Interface mutations in a minibinder against the co-chaperone GroES

The starting design is a 65-residue minibinder that rests two helices against strands and loops of its target, GroES from Oceanospirillales. Structures and effects on binding described here are all computed, and none has been measured.

Target sequence: MTQPKPLNNLVLVDRASNPNTSEGGIVLPSTDEPQQSYGTVLDVGDKVTAPVKTGDTVLFSRYSGTEVSFQGKLFVLMREEELLATV

Starting design: SLAEIAEKRRRYSALQEVYAMMERDAREFERIGSPEARKEARRTRNVMRNARMLMRQLERELANQ

Predicted complex (target, then binder):
Amino acid sequence: MTQPKPLNNLVLVDRASNPNTSEGGIVLPSTDEPQQSYGTVLDVGDKVTAPVKTGDTVLFSRYSGTEVSFQGKLFVLMREEELLATV
Amino acid sequence: SLAEIAEKRRRYSALQEVYAMMERDAREFERIGSPEARKEARRTRNVMRNARMLMRQLERELANQ
């Protein structure tokens, strides 16, 4: 598999990307990295009780969660309590 | 209960901030105007529309106490 497995109360999120830093653009090593406030749920830990499932779009505060690099891809791990809404 | 109302108000305030940030991002993507940026702007505005519907529902619930 090509993604990490969230444990406990964690939710794995694919944060929406910034097209200025896509593979077709210039990537700057600066503090201007995009951090969108929404993303798609990829997986849900086995202790999550919130009504969230794979495929949902979730909203969260921009600084929530922890970025994780896994096999060359970036993911965000979030506690279920950091999710504001599914949309 | 008072605790439930307080949680709804906190959630509403956090959603207001997220909505404002998404609007700024969408406007920036629209200013950039590349095909990729326009696609991301449309996705962002669709998410914003859904978020606004949720925010209006919370407004109604908070007004009914």
């Amino acid at each position: 598999m090509t993604q990490p497995k969230p444990l406990n109360n964690l939710v794995l999120v694919d944060r929406a990307s910034n097209p200025n830093t896509s593979e077709g653009g210039i990537v700057l090593p600066s503090t201007d990295e995009p951090q969108q406030s929404y993303g798609t749920v990829l997986d849900v830990g086995d202790k999550v009780t919130a009504p969230v499932k794979t495929g949902d779009t979730v909203l969260f505060s921009r600084y929530s969660g922890t970025e994780v690099s896994f096999q060359g891809k970036l993911f965000v791990l979030m506690r279920e309590e950091e999710l504001l809404a599914t949309v | 209960s008072l605790a439930e109302i307080a949680e709804k108000r906190r959630r509403y305030s956090a959603l207001q901030e997220v909505y404002a940030m998404m609007e700024r991002d969408a406007r920036e993507f629209e200013r950039i105007g590349s095909p990729e940026a326009r696609k991301e702007a449309r996705r962002t505005r669709n998410v914003m529309r859904n978020a606004r519907m949720l925010m209006r529902q919370l407004e109604r619930e908070l007004a009914n106490q």

On binder helix 1, A14 and L15 lie against target L84, whose backbone hydrogen-bonds to R11. Binder V18 meets target S37, M22 covers Y38 and L59, and F29 rests on N18 and P19. Target R62 packs against binder M21 and forms a salt bridge with D25. On helix 2, E40, T44 and V47 gather around target Y38, while N50 touches target V87. Each design is made from, and compared with, the best so far, called the reference.

The predicted consequence of M21Q+D25N+V47I is stronger binding. Q21 keeps the packing on target R62 and adds a hydrogen bond to it. N25 trades the salt bridge for a hydrogen bond to target Q36 and packing on P19 and Q36. I47, one carbon larger than valine, reaches target T57 as well as Y38. The amides plausibly suit these polar loops, but no single mutation can be credited. All three are carried forward as the reference.

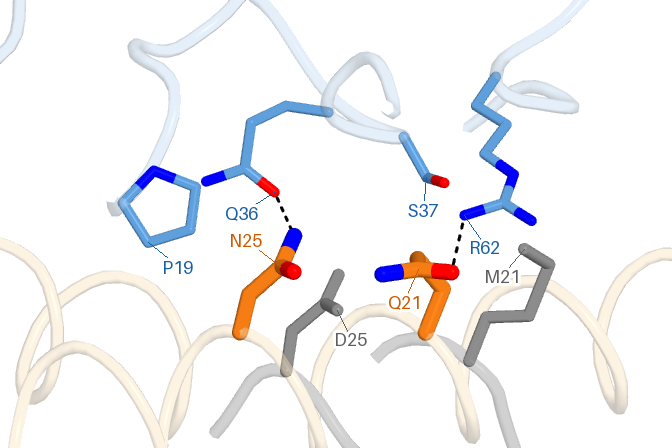
D25N and M21Q near target P19, Q36, S37 and R62, with old side chains gray, new ones orange and target residues blue. In every panel, a dashed line is a polar contact in that particular model; the description keeps to bonds found in a majority of the models.

The computed affinity conferred by N50Y trails that of the reference. Tyrosine still touches target V87 and adds a hydrogen bond to the T86 backbone, but binder R11 and M22 lose their packing on target L84 and L59. Accommodating the ring may cost more on helix 1 than it gains locally.

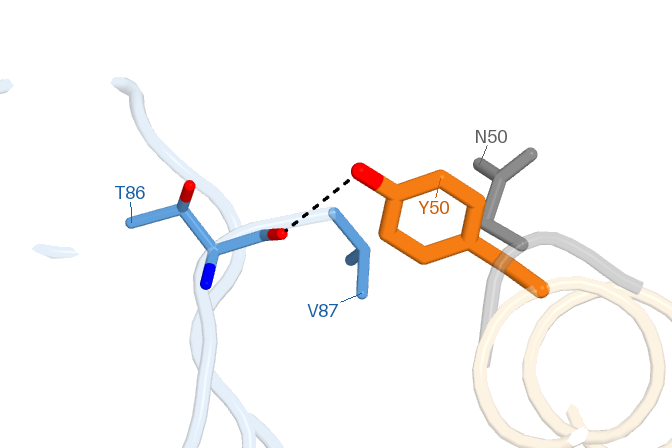
N50Y beside target T86 and V87.

After Q21I+R43F+L54I, predicted binding is reduced. I21 packs on target R62 but cannot hydrogen-bond to it. F43 retains the arginine's contact with target Y38 but not its hydrogen bond to target T40, and I54 only grazes target A85, T86 and V87. A new salt bridge from binder E17 to target R62 apparently does not compensate, though the cost cannot be assigned to one mutation.

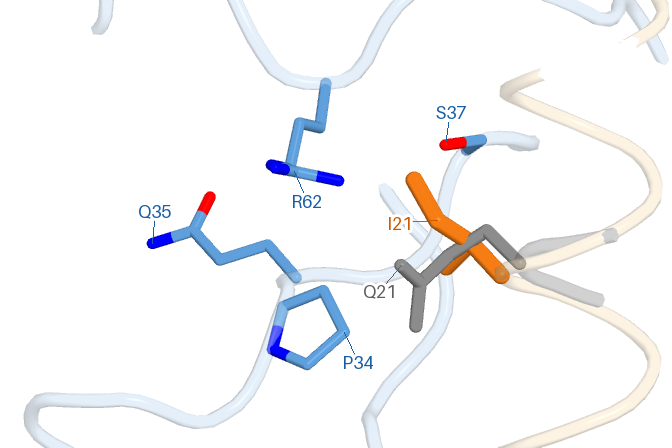
Q21I with target P34, Q35, S37 and R62.

N25P+E28L+F29H is predicted to be highly unfavorable, and no reliable bound structure emerges. All three original residues pack on target P19, with N25 also bonding to Q36 and F29 touching N18. Proline tends to break helices and is an obvious suspect, but the other two mutations alter the same patch.

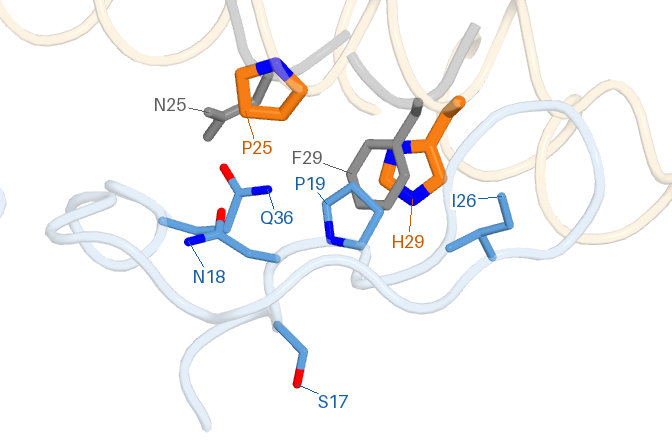
N25P and F29H near target N18, P19 and Q36.

Next to the reference, the N25Q variant is expected to bind worse. Glutamine still packs on target P19 and Q36 but loses the hydrogen bond to Q36, and binder Q21 switches its hydrogen bonding from target R62 to S37 and the Q35 backbone. The extra methylene probably misplaces the amide.

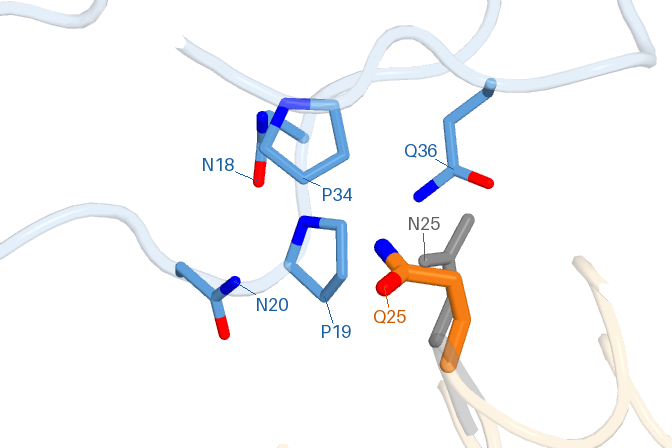
N25Q with target P19, P34 and Q36.

The modelled consequence of E40A+N50D+A51E is much weaker binding, with no dependable pose. Alanine removes the hydrogen bond from binder E40 to target Y38. The other mutations introduce negative charges where N50 touches target V87 and A51 lies just within reach of L59 and V87. Either the lost bond or charge beside nonpolar surface could be responsible.

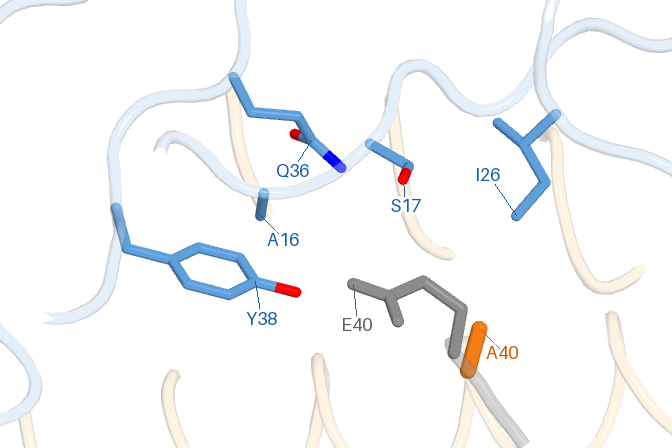
E40A overlaid on the reference pose, near target Q36 and Y38.

The predicted affinity with I47T falls below that of the reference. Threonine keeps the contact with target T57 but loses Y38. Helix 1 gains some contacts, yet binder L15 leaves target L84 and Q21 leaves target R62. A smaller, more polar side chain seems to cover the tyrosine poorly.

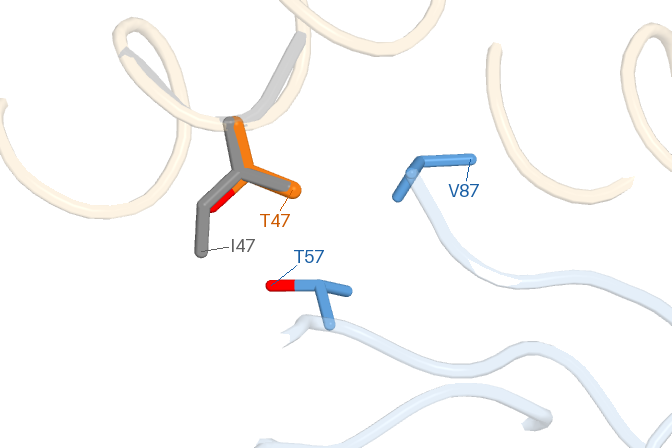
I47T near target T57 and V87, with the earlier binder overlaid on the new pose.

Computed binding declines after N25L. Leucine gives up target P19 and Q36 for target P29, and the binder shifts, losing the Q21 hydrogen bond to target R62 and the M22 contact with L59. As with glutamine, the result suggests that position 25 needs a short polar group to hold this loop.

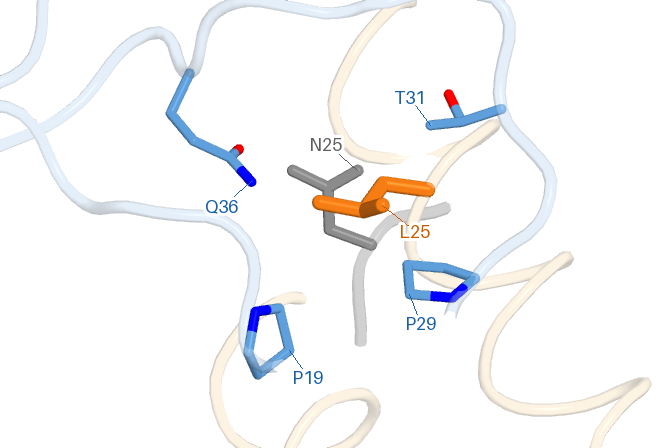
N25L among target P19, P29, T31 and Q36.

R43Y is strongly unfavorable in the prediction, which leaves the pose uncertain. Binder R43 lies along target Y38 and hydrogen-bonds to target T40, a combination that a rigid ring may be unable to reproduce. The phenylalanine-containing design does retain a pose, however, so aromatic bulk alone does not explain the size of the loss.

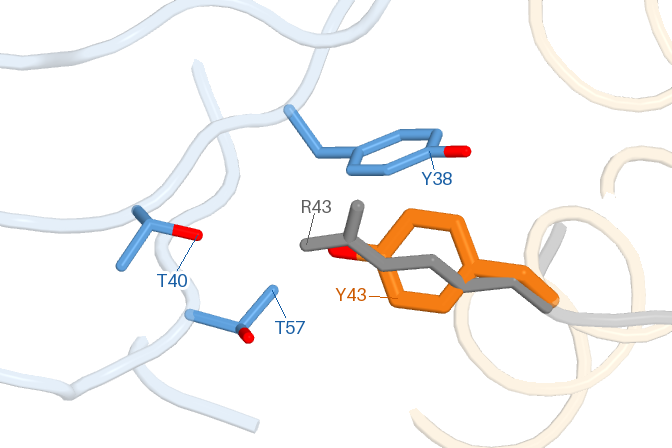
R43Y overlaid on the reference pose, with target Y38, T40 and T57.

Compared with the reference, the L15V variant is predicted to bind less well. Leucine spans target L59 and L84, whereas valine reaches only L84. Binder I47 picks up target L59 and V87, but this apparently does not make up for the shorter side chain.

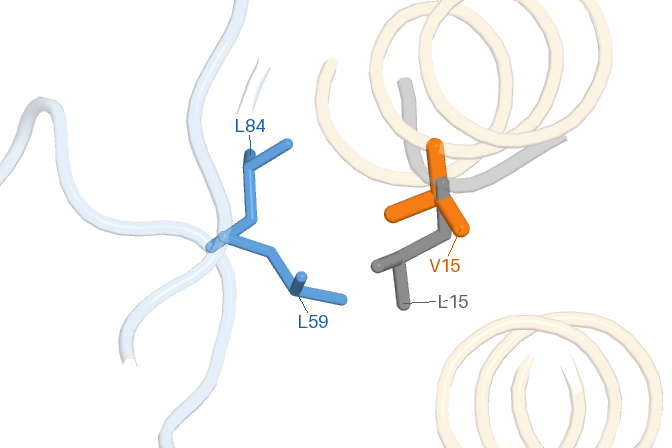
L15V beside target L59 and L84.

The expected consequence of I47D is greatly weakened binding, and the complex cannot be modelled with confidence. A carboxylate replaces the hydrocarbon lying on target Y38 and T57. Burying it there would probably strip away its water without supplying a countercharge.

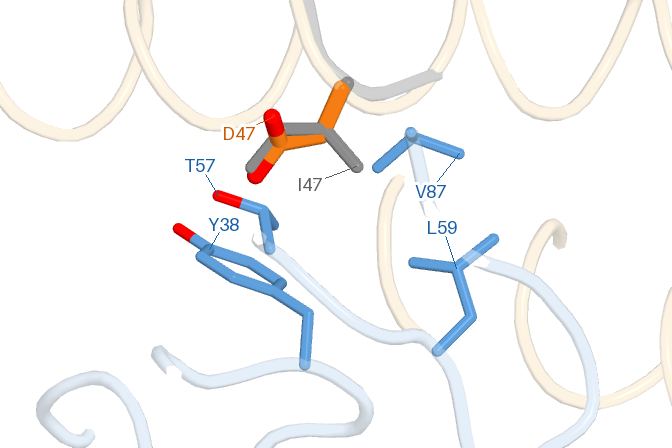
I47D overlaid on the reference pose, with target Y38, T57, L59 and V87.

The modelled affinity conferred by L54M is lower than that of the reference. Methionine packs on target A85, which leucine only brushes, but binder R11 and M22 lose their packing on target L84 and L59. The long side chain may make its contact at the expense of the fit of helix 1.

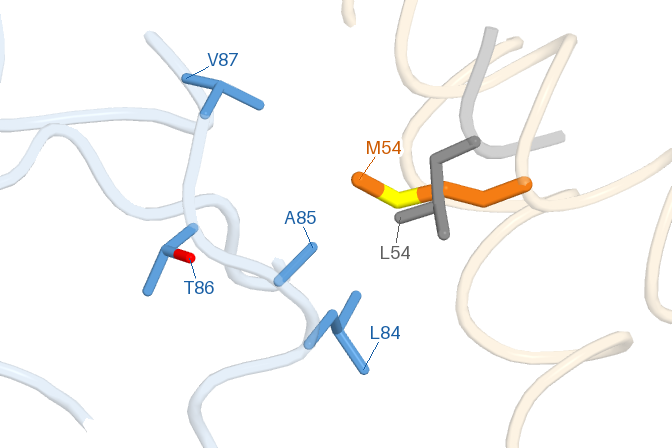
L54M with target L84, A85, T86 and V87.

After I47W, predicted binding is sharply reduced, and no trustworthy pose remains. The indole is probably too large for the space isoleucine occupies against target Y38 and T57. Together with threonine and aspartate, this points to limits on both size and polarity at binder position 47.

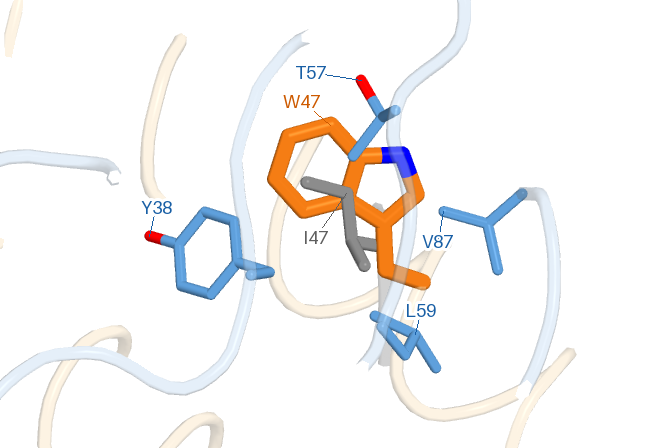
I47W among target Y38, T57, L59 and V87.

N25D+T44L+N50K has essentially no predicted effect, and the reference is retained. D25 keeps the hydrogen bond to target Q36, although it and binder E28 no longer pack on P19. L44 packs on target Y38 without threonine's hydrogen bond, and K50 still touches V87. Each mutation may be tolerated, or gains and losses may cancel.

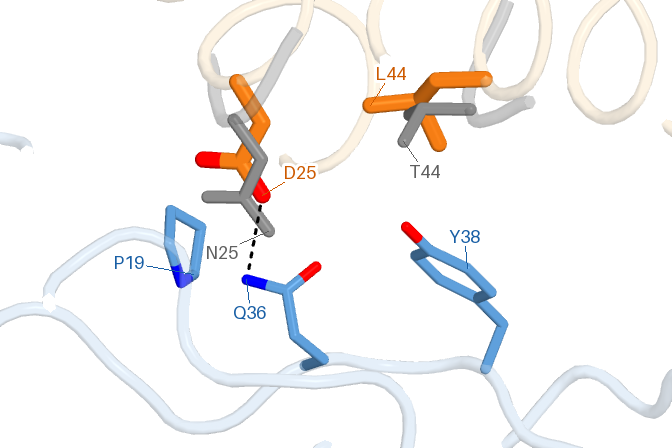
N25D and T44L near target P19, Q36 and Y38.

Relative to the reference, the Q21K variant is computed to bind far worse, with no well-defined pose. Glutamine packs on and hydrogen-bonds to target R62. Lysine cannot accept that bond and would bring a positive charge up to the arginine, making repulsion a likely cause.

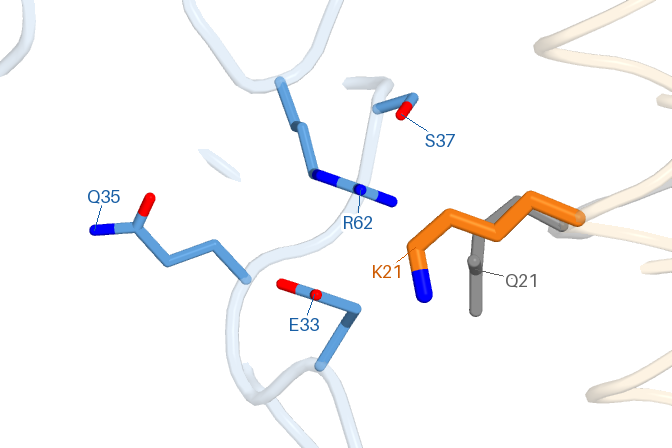
Q21K with target E33, Q35, S37 and R62.

The predicted consequence of L54V is stronger binding. Valine packs on target A85, where leucine makes only glancing contact. Methionine also reaches A85, so that contact alone is not the explanation, and the compact valine may simply make it without disturbing helix 1. L54V joins the reference.

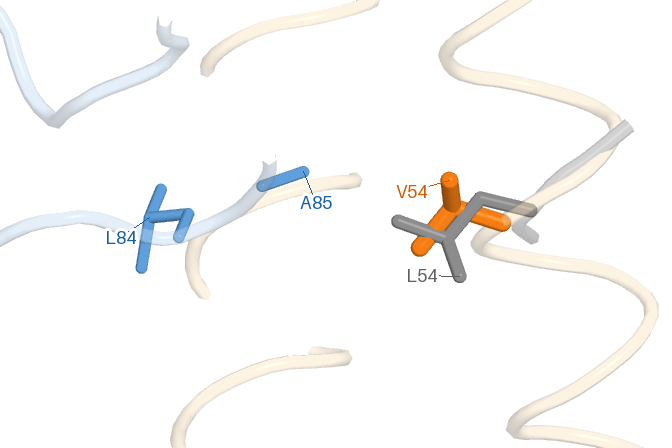
L54V beside target L84 and A85.

The expected affinity with L15Q falls far short of the new reference, and the binder has no reliable placement. Glutamine puts a polar amide where leucine bridges target L59 and L84. These nonpolar side chains offer it no hydrogen bond, which may explain why polarity here seems costlier than shortening to valine.

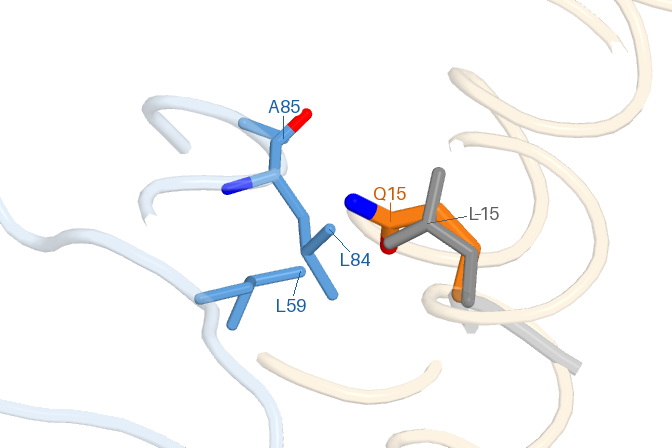
L15Q overlaid on the reference pose, with target L59, L84 and A85.

Modelled binding is reduced after N50V. Valine touches target V87 just as asparagine does, and some packing is gained elsewhere, but binder L15 loses target L59 and V54 loses A85. A nonpolar neighbor evidently does not guarantee a benefit from a nonpolar mutation, and the local contact does not explain the decline.

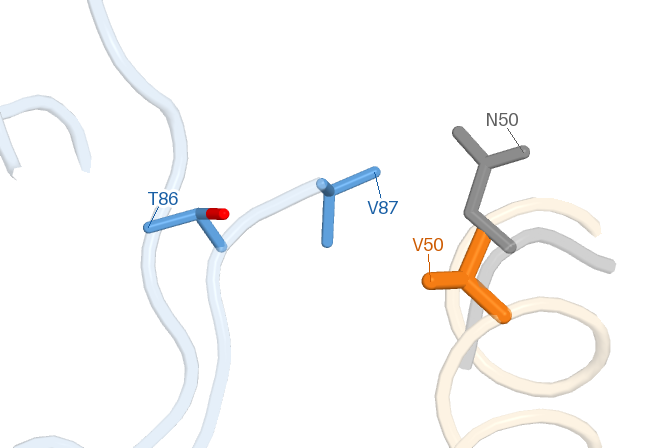
N50V beside target T86 and V87.

T44I is predicted to be highly favorable and is carried forward. In the current reference, threonine only skims target Y38, and isoleucine is likewise in marginal contact with Q36 and Y38. The gains appear on helix 1, where N25 packs on target P34 and hydrogen-bonds to the Q35 backbone, and F29 packs on N18. Isoleucine may help seat the helices against these loops, but its own contacts do not account for so large an effect.

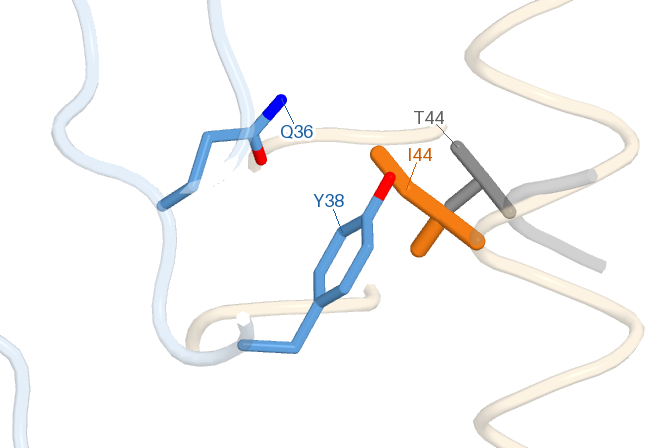
T44I near target Q36 and Y38.

The best design overall carries M21Q+D25N+T44I+V47I+L54V. It has a confidently modelled interface and is predicted to bind far better than the starting design.

Final design: SLAEIAEKRRRYSALQEVYAQMERNAREFERIGSPEARKEARRIRNIMRNARMVMRQLERELANQ

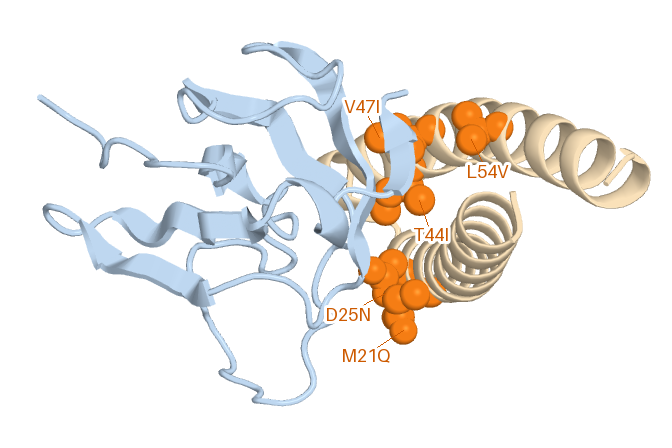
The final complex, with the target pale blue, the binder pale orange and side chains that differ from the start as orange spheres.

Against this target, the predictions favor closely sized aliphatic side chains over the strands. Binder L15 works with R11, A14, V18 and M22 to cover target L84 and L59, and valine and glutamine both fare worse in its place. Over target Y38, isoleucine is preferred at binder position 47 to polar, charged or bulky replacements, with R43 and the hydrogen-bonding E40 alongside. Isoleucine is also favored at position 44, apparently indirectly, and compact valine at position 54 against target A85. Asparagine at position 50 is preferred to tyrosine or valine beside target V87.

Toward the loops, the predictions favor neutral amides of the proper length: binder Q21 to hydrogen-bond with target R62, and the shorter N25 to bond with Q36 or, in the final design, the Q35 backbone. Binder F29 supplies a ring against target N18, P19 and P34. The predictions argue against lysine facing target R62, longer side chains or a helix-breaking proline at binder position 25, tyrosine at 43, and mutations that gain a local contact while loosening helix 1 from target L59 and L84.